# Side-chain swaps in a nanobody against a copper-binding protein

The target is a copper-binding protein from Gemmatimonadota, possibly a single domain of it. The binder is a 121-residue nanobody.

Target sequence: MKTTRLKVSGMTCGHCVSTVEKSLRNQRGVRNATVHLESGAAEVEYDESAVAPEQLIAAVEEEGYPATFDGPGA

Starting nanobody: QVQLVESGGGLVQAGGSLRLSCAASGFLSGVIRMAWYRQAPGKEREWVAAIFIRVDLTRYADSVKGRFTISRDNAKNTVYLQMNSLKPEDTAVYYCNVLRMEGEYYSERYWGQGTQVTVSA

Predicted complex (target, then binder):
């Protein structure tokens, strides 16, 4: 299990947060995802043998939200 | 500094094709993803397609699947978007976007200036 922090752009409301959280949590190998609207941060706990971290970026982008890696997470 | 320069835009009739390219100028290492976005007048910028280099993964927006193909030239850090069966709804400014790793845990995103694509009915 590893954690990573994403910086997610374009989230403007709680619905956006829920959409991004669902997108991340639906990835095979993701144990948990918590998104913070104010900071634009997403904290993702995942199984690095089951999902590549690039797939987390892809999932968020497919929902319309650009994302970058912004640290190892908590 | 890194600059991304898009080219290949223009005016084309519906059903036509265009090929966009995006070339990086300057030193660019650590690229893990190259992508295209587009923005139509009065709309928010939307993701179109991406290629993830380290995991050999391509992804497309549902609106362009089967019509657009993203590819890259390994030697040049150049990404292409082949756009076939174009529709008036594809009219937008198309932006190149690159995601680059900074060490193990951080990345930066770079945007190009955009190239206009106009599809007439």
């Amino acid at each position: 299990m590893k954690t990573t922090r994403l910086k997610v752009s374009g989230m403007t409301c709680g619905h956006c947060v829920s959409t991004v959280e669902k997108s991340l949590r639906n990835q095979r190998g993701v144990r948990n995802a918590t998104v913070h609207l104010e900071s634009g941060a997403a904290e993702v706990e995942y199984d690095e043998s089951a999902v590549a971290p690039e797939q987390l970026i892809a999932a968020v982008e497919e929902e319309g939200y650009p994302a970058t890696f912004d640290g190892p997470g908590a | 500094q890194v600059q991304l320069v898009e080219s290949g835009g223009g005016l084309v009739q519906a059903g036509g094709s265009l090929r966009l390219s995006c070339a990086a100028s300057g030193f660019l290492s650590g690229v893990i993803r190259m992508a295209w976005y587009r923005q139509a007048p009065g709309k928010e910028r939307e993701w179109v397609a991406a290629i993830f280099i380290r995991v050999d993964l391509t992804r497309y927006a549902d609106s362009v699947k089967g019509r657009f193909t993203i590819s890259r030239d390994n030697a040049k850090n150049t990404v292409y978007l082949q756009m076939n069966s174009l529709k008036p709804e594809d009219t937008a400014v198309y932006y190149c976007n690159v995601l680059r790793m900074e060490g193990e845990y951080y990345s930066e995103r770079y945007w190009g200036q955009g190239t206009q694509v106009t599809v007439s009915a």

Residues are numbered sequentially along each chain, not by an antibody scheme. The target site spans a helical stretch bearing Glu54, Ile57, Ala58, Glu61 and Glu62, a strand from Ala67 to Gly71, and loop residues including Ala52, Pro66 and Pro72. The nanobody's CDR2 faces the helix, CDR3 runs along the strand, and framework residues Tyr37 and Trp47 meet Glu61.

All structures and outcomes are computed, and none has been confirmed by experiment. Each variant carries swaps in the binder and is compared with the incumbent, the best design up to that point.

## 1. I32L + L99N + Y105G

Introducing I32L + L99N + Y105G lowers the binder's predicted affinity. In CDR1, Leu32 rests on target Phe69 as isoleucine did. In CDR3, Asn99 trades packing on target Ile57 and Thr68 for a hydrogen bond to the Ala67 backbone. Gly105 keeps its backbone bond to target Gly71 but no longer covers Gly71 and Pro72. Reduced nonpolar contact is a plausible cause, though the swaps are not separated.

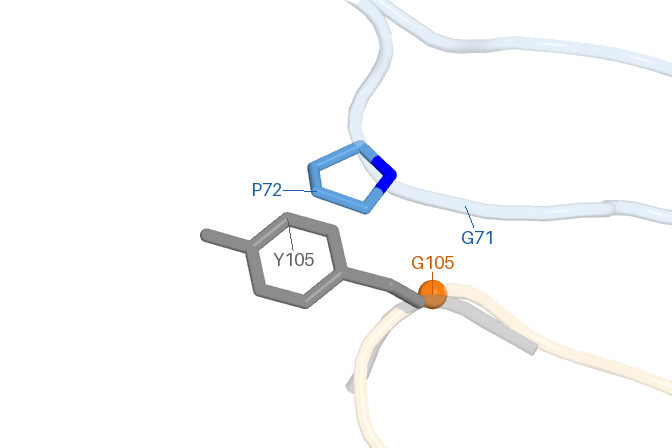
Y105G beside target Gly71 and Pro72, with the old side chain in gray, the new one in orange and target residues in blue. These views use one predicted model apiece and draw its polar contacts as dashes; the description keeps to bonds found in a majority of the models.

## 2. F52D + R59G + R109K

The modelled interaction of F52D + R59G + R109K loses much strength against the incumbent. The variant cannot be placed reliably, so its contacts are unknown. Previously, CDR2 Phe52 lay on target Glu54 and Ala58, binder Arg59 paired with target Glu62, and CDR3 Arg109 engaged target Glu61, Pro66, Ala67 and Thr68. Adding a carboxylate and removing a positive charge probably suits this acidic helix poorly.

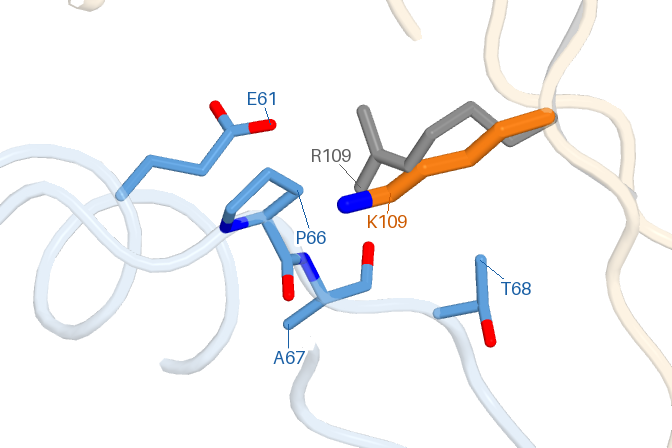
R109K laid onto the earlier design's pose, with target Glu61, Pro66, Ala67 and Thr68.

## 3. V55H + Y106M + S107K

After V55H + Y106M + S107K, the binder is predicted to hold the target far more loosely. Its position on the target is again uncertain. In the incumbent, CDR2 Val55 touches target Glu54, while CDR3 Tyr106 covers target Asp70 and Gly71 and Ser107 hydrogen-bonds to the target's Phe69 backbone. A long lysine may not fit against that strand, but any of the swaps could contribute.

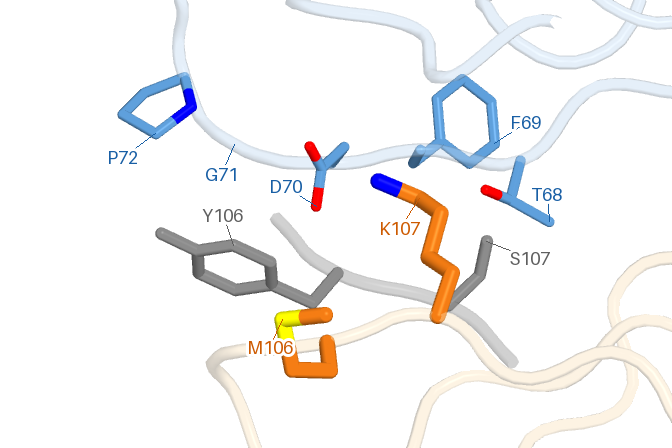
S107K and Y106M laid onto the earlier design's pose, along target Thr68 to Pro72.

## 4. V55I

Variant V55I shows a gain in predicted affinity. Val55 in CDR2 packed against target Glu54, whereas isoleucine reaches target Ala52 in the loop just before the helix. The extra carbon probably extends nonpolar contact while preserving the branched shape. V55I is carried forward as the incumbent.

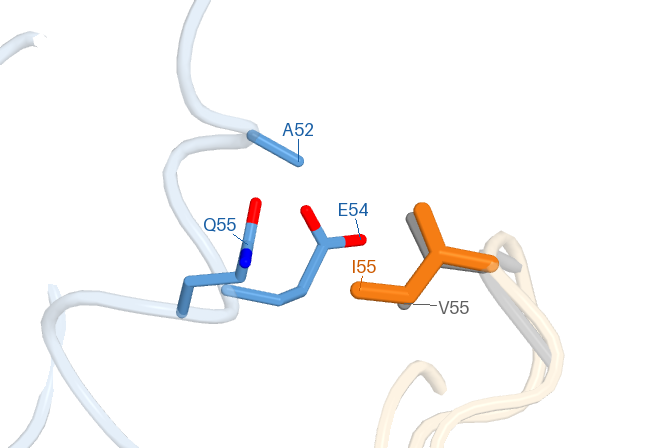
V55I with target Ala52, Glu54 and Gln55.

## 5. L99F

Introducing L99F lowers the computed affinity. Phenylalanine keeps leucine's contacts with target Ile57 and Thr68 and adds Phe69. Binder Tyr37 and Tyr105 also gain contacts, but binder Ile32, Arg33 and Phe52 lose their packing on target Phe69, Glu61 and Ile57, respectively. The larger ring seems to unsettle the surrounding interface at a net cost.

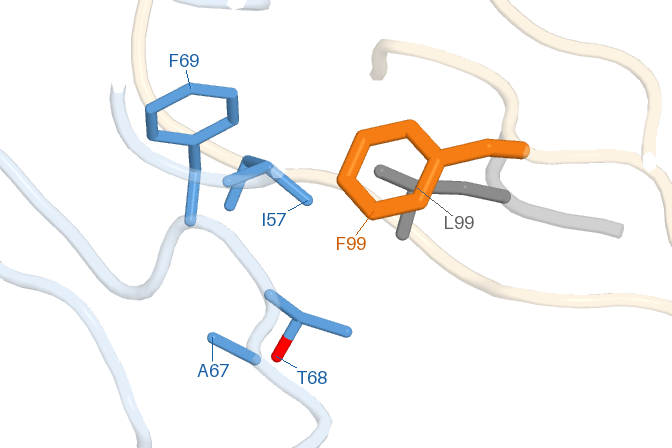
L99F among target Ile57, Ala67, Thr68 and Phe69.

## 6. Y106H + S107V + R109N

The predicted interaction of Y106H + S107V + R109N is much weaker than the incumbent's. His106 and Asn109 make no lasting contact, giving up packing on target Asp70 and Gly71 and on Pro66 and Thr68. Val107 still touches target Phe69 but loses serine's hydrogen bonds. Binder Tyr105 also releases target Gly71, and binder Leu99 leaves Ile57. CDR3 appears to loosen from the strand, and a new bond from binder Arg33 to the target's Ala67 backbone does not compensate.

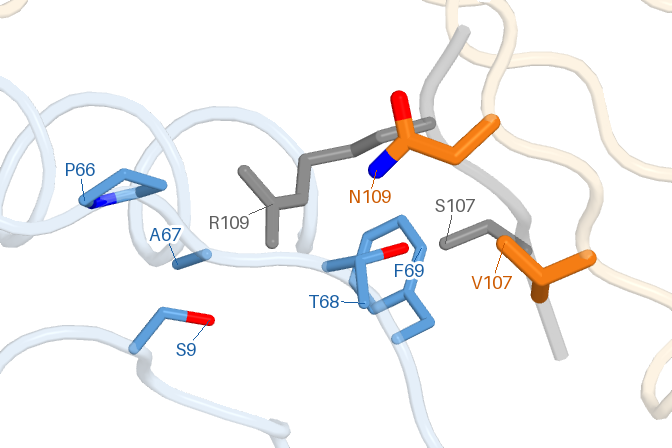
R109N and S107V near target Pro66, Ala67, Thr68 and Phe69.

## 7. Y106L

After Y106L, the binder is expected to hold on more loosely than the incumbent does. Tyrosine spans target Asp70 and Gly71, while leucine reaches only Asp70. Glycine leaves the strand's backbone exposed, and a flat ring probably covers it better than a shorter, branched side chain.

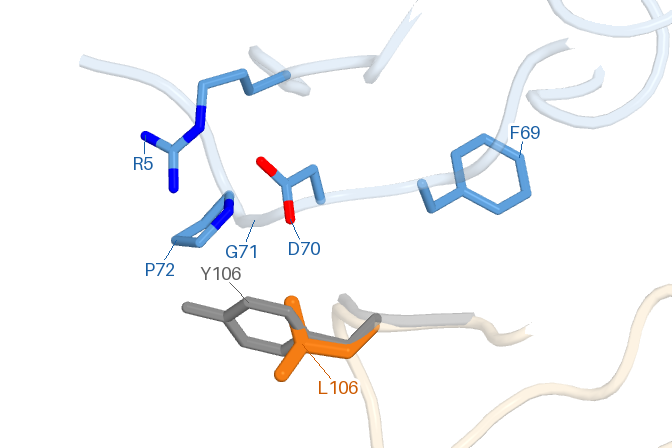
Y106L with target Arg5, Asp70 and Gly71.

## 8. R33N + Y105F + Y106L

Variant R33N + Y105F + Y106L registers a loss in predicted affinity. In CDR1, Asn33 replaces arginine's salt bridge and packing on target Glu61 with a neutral hydrogen bond. Phe105 preserves tyrosine's contacts, Leu106 again misses target Gly71, and binder Arg109 slips off target Thr68. Because Y106L is unfavorable alone, the result says little about the other swaps.

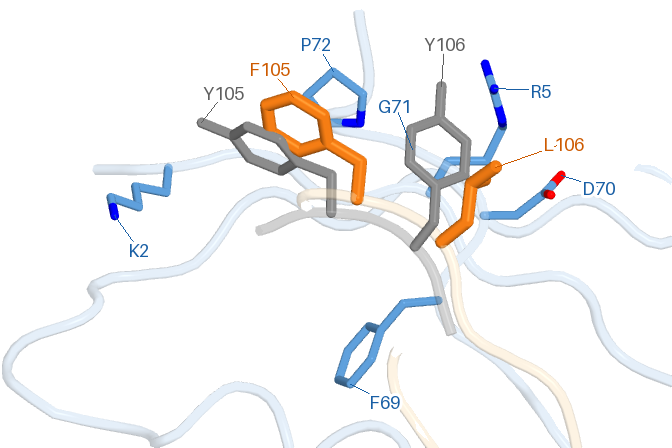
Y105F and Y106L along target Phe69, Asp70, Gly71 and Pro72.

## 9. A50L

Introducing A50L sharply lowers the predicted affinity. Ala50 in CDR2 only grazes target Glu61, and leucine packs on target Ala58 instead. That contact does not explain the loss. One possibility is that there is too little room between the nanobody and the helix for a bulky side chain.

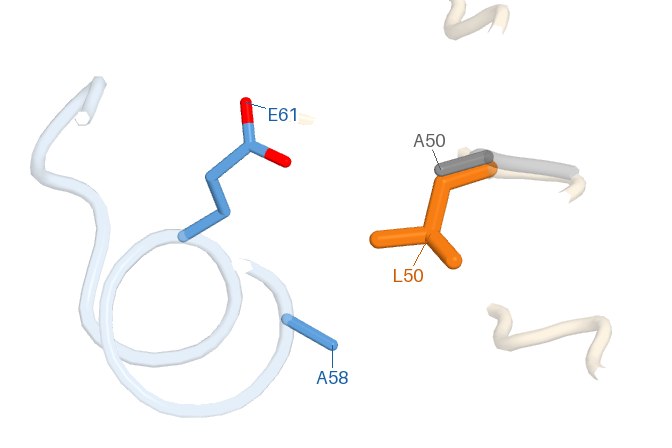
A50L facing target Ala58 and Glu61.

## 10. Y105L

The modelled interaction of Y105L keeps roughly the strength of the incumbent. Leucine retains the backbone bond to target Gly71 and the packing on Gly71 and Pro72, although binder Tyr37 loses its hydrogen bond to target Glu61. Position 105 apparently needs neither the ring nor the hydroxyl. With no gain, the swap is not kept.

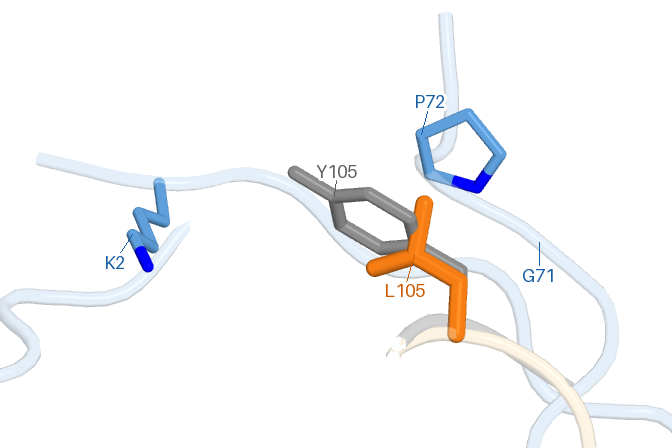
Y105L with target Lys2, Gly71 and Pro72.

## 11. V31I + R33G + E102I

After V31I + R33G + E102I, the binder is predicted to hold the target far more tightly. Positions 31 in CDR1 and 102 in CDR3 make no persistent contact before or after, and Gly33 gives up the salt bridge and packing on target Glu61. The gains lie in the framework, where Tyr37 packs on target Glu61 and Trp111 on target Pro66.

Removing arginine may let the framework settle closer, and losing Glu102 may ease repulsion from an acidic site. No swap can be credited individually. All three join V55I in the new incumbent.

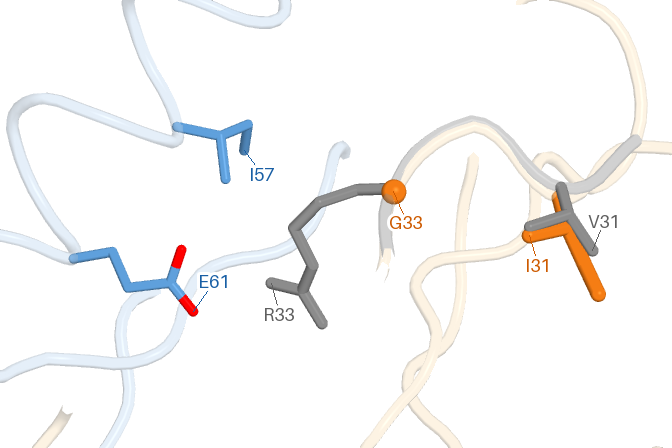
R33G and V31I with target Ile57 and Glu61.

## 12. I31V + R54S + E108G

Variant I31V + R54S + E108G gives a loss in computed affinity. In CDR2, Ser54 reduces the salt bridge with target Glu54 to a hydrogen bond. Position 31 stays clear of the target, and CDR3 position 108 still only brushes target Thr68, though binder Arg109 loses its packing there. The missing charge pair is a likely contributor, but is not isolated here.

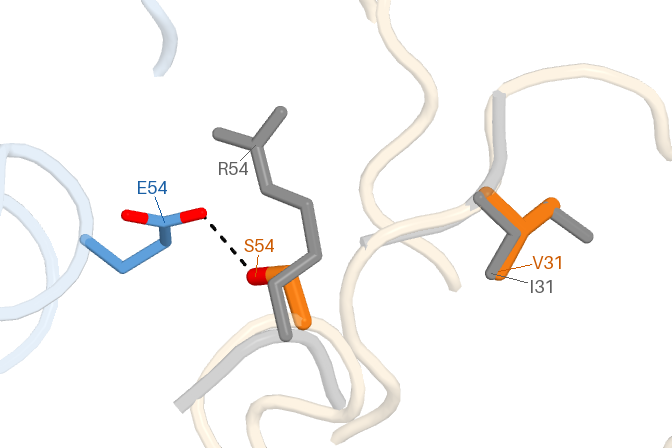
R54S and I31V, shown with target Glu54.

## 13. L57K + Y105F + Y106W

Introducing L57K + Y105F + Y106W reduces the predicted affinity. Phe105 and Trp106 reproduce the tyrosines' contacts with target Asp70, Gly71 and Pro72. In CDR2, Leu57 skimmed target Gln55 and Ala58, whereas lysine skims only Gln55, and binder Ile55 loses target Ala52. These small changes hint at looser CDR2 packing without clearly explaining the result.

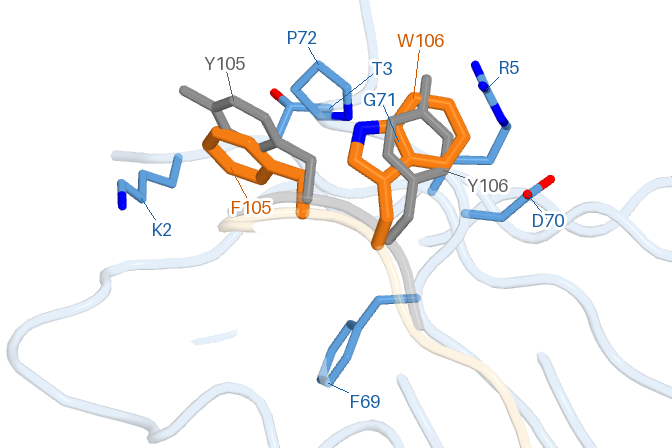
Y105F and Y106W near target Arg5, Asp70, Gly71 and Pro72.

## 14. R54K

The modelled interaction of R54K loses strength against the incumbent. Lysine keeps the positive charge but hardly meets target Glu54, and the salt bridge disappears. Arginine's longer reach and broad guanidinium group probably matter, which also fits the loss in the variant carrying Ser54.

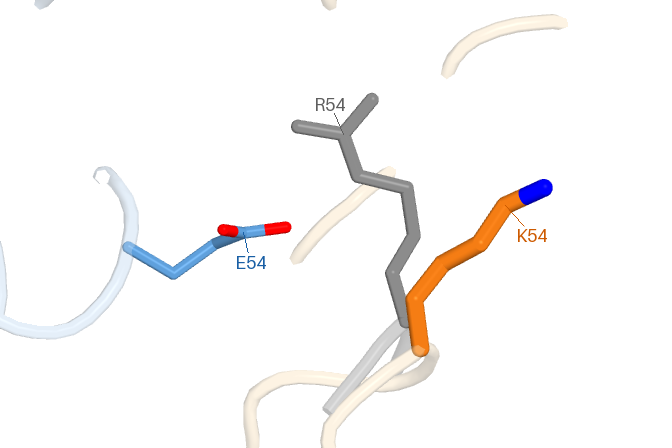
R54K opposite target Glu54.

## 15. S107T

After S107T, the binder's predicted hold is looser than the incumbent's. Threonine retains serine's hydrogen bonds and packing with target Phe69. Elsewhere, binder Ile32, Leu99 and Met101 lose contact with target Glu54, Ile57 and Phe69, respectively. The added methyl group may displace neighboring side chains in a tight space.

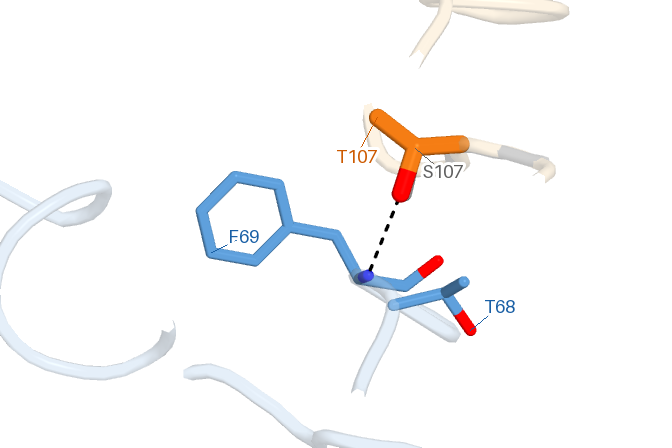
S107T against target Thr68 and Phe69.

## 16. S107G

Variant S107G shows a drop in predicted affinity. Glycine keeps the backbone pairing with target Phe69 and adds a backbone bond to Thr68, but loses the side-chain hydrogen bond and packing on Phe69. Binder Tyr37 and Arg109 also lose packing on target Glu61 and Thr68. Together with S107T, this suggests that the position needs both a hydroxyl and a small size.

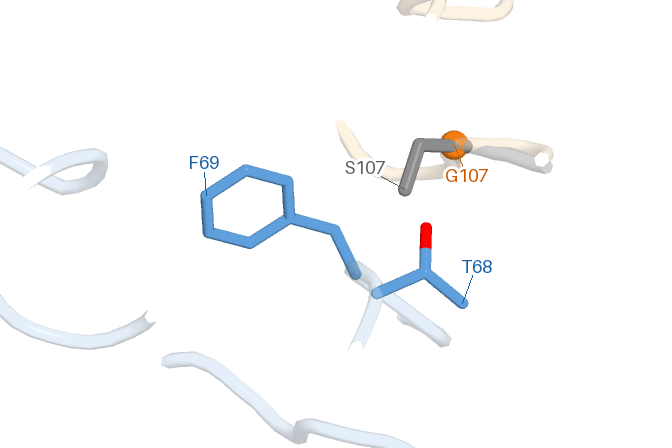
S107G against target Thr68 and Phe69.

## The final design and what the target favors

The best design is variant 11, which carries V31I + R33G + V55I + E102I. Its predicted affinity is far above that of the starting nanobody, and its interface is modelled with confidence.

Final sequence: QVQLVESGGGLVQAGGSLRLSCAASGFLSGIIGMAWYRQAPGKEREWVAAIFIRIDLTRYADSVKGRFTISRDNAKNTVYLQMNSLKPEDTAVYYCNVLRMIGEYYSERYWGQGTQVTVSA

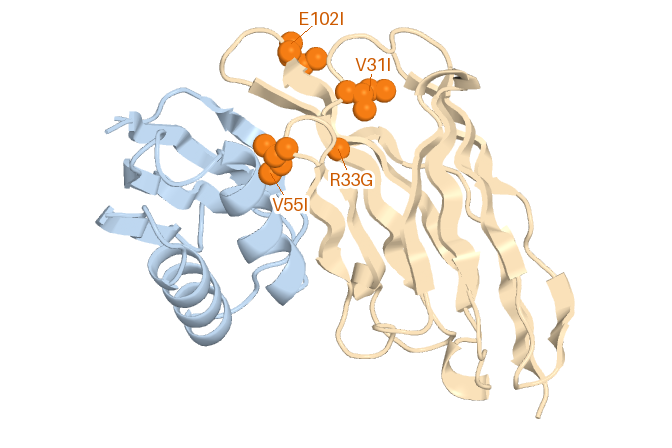
The whole final complex, with the target in pale blue, the binder in pale orange and side chains that differ from the start as orange spheres.

Along the target strand, the predictions favor CDR3 backbone pairing with Phe69 and Gly71. Binder position 107 does best as serine, 106 as tyrosine, and 99 as leucine lying on target Ile57 and Thr68. Position 105 accepts either tyrosine or leucine over target Pro72.

On the acidic helix, the predictions favor arginine at binder position 54 for target Glu54, and isoleucine at 55 to reach target Ala52. The final model also pairs binder Arg59 and Arg109 with target Glu62 and Glu61, and packs binder Phe52, Tyr37, Trp47 and Trp111 on the helix and Pro66. None of these residues is tested alone. Not every salt bridge is needed, since the best design has glycine in place of binder Arg33.

The predictions disfavor added bulk at binder positions 50, 99 and 107, glycine at 107, leucine at 106 and lysine at 54. A swap that makes a new contact can still lower predicted affinity, particularly when neighboring residues lose theirs.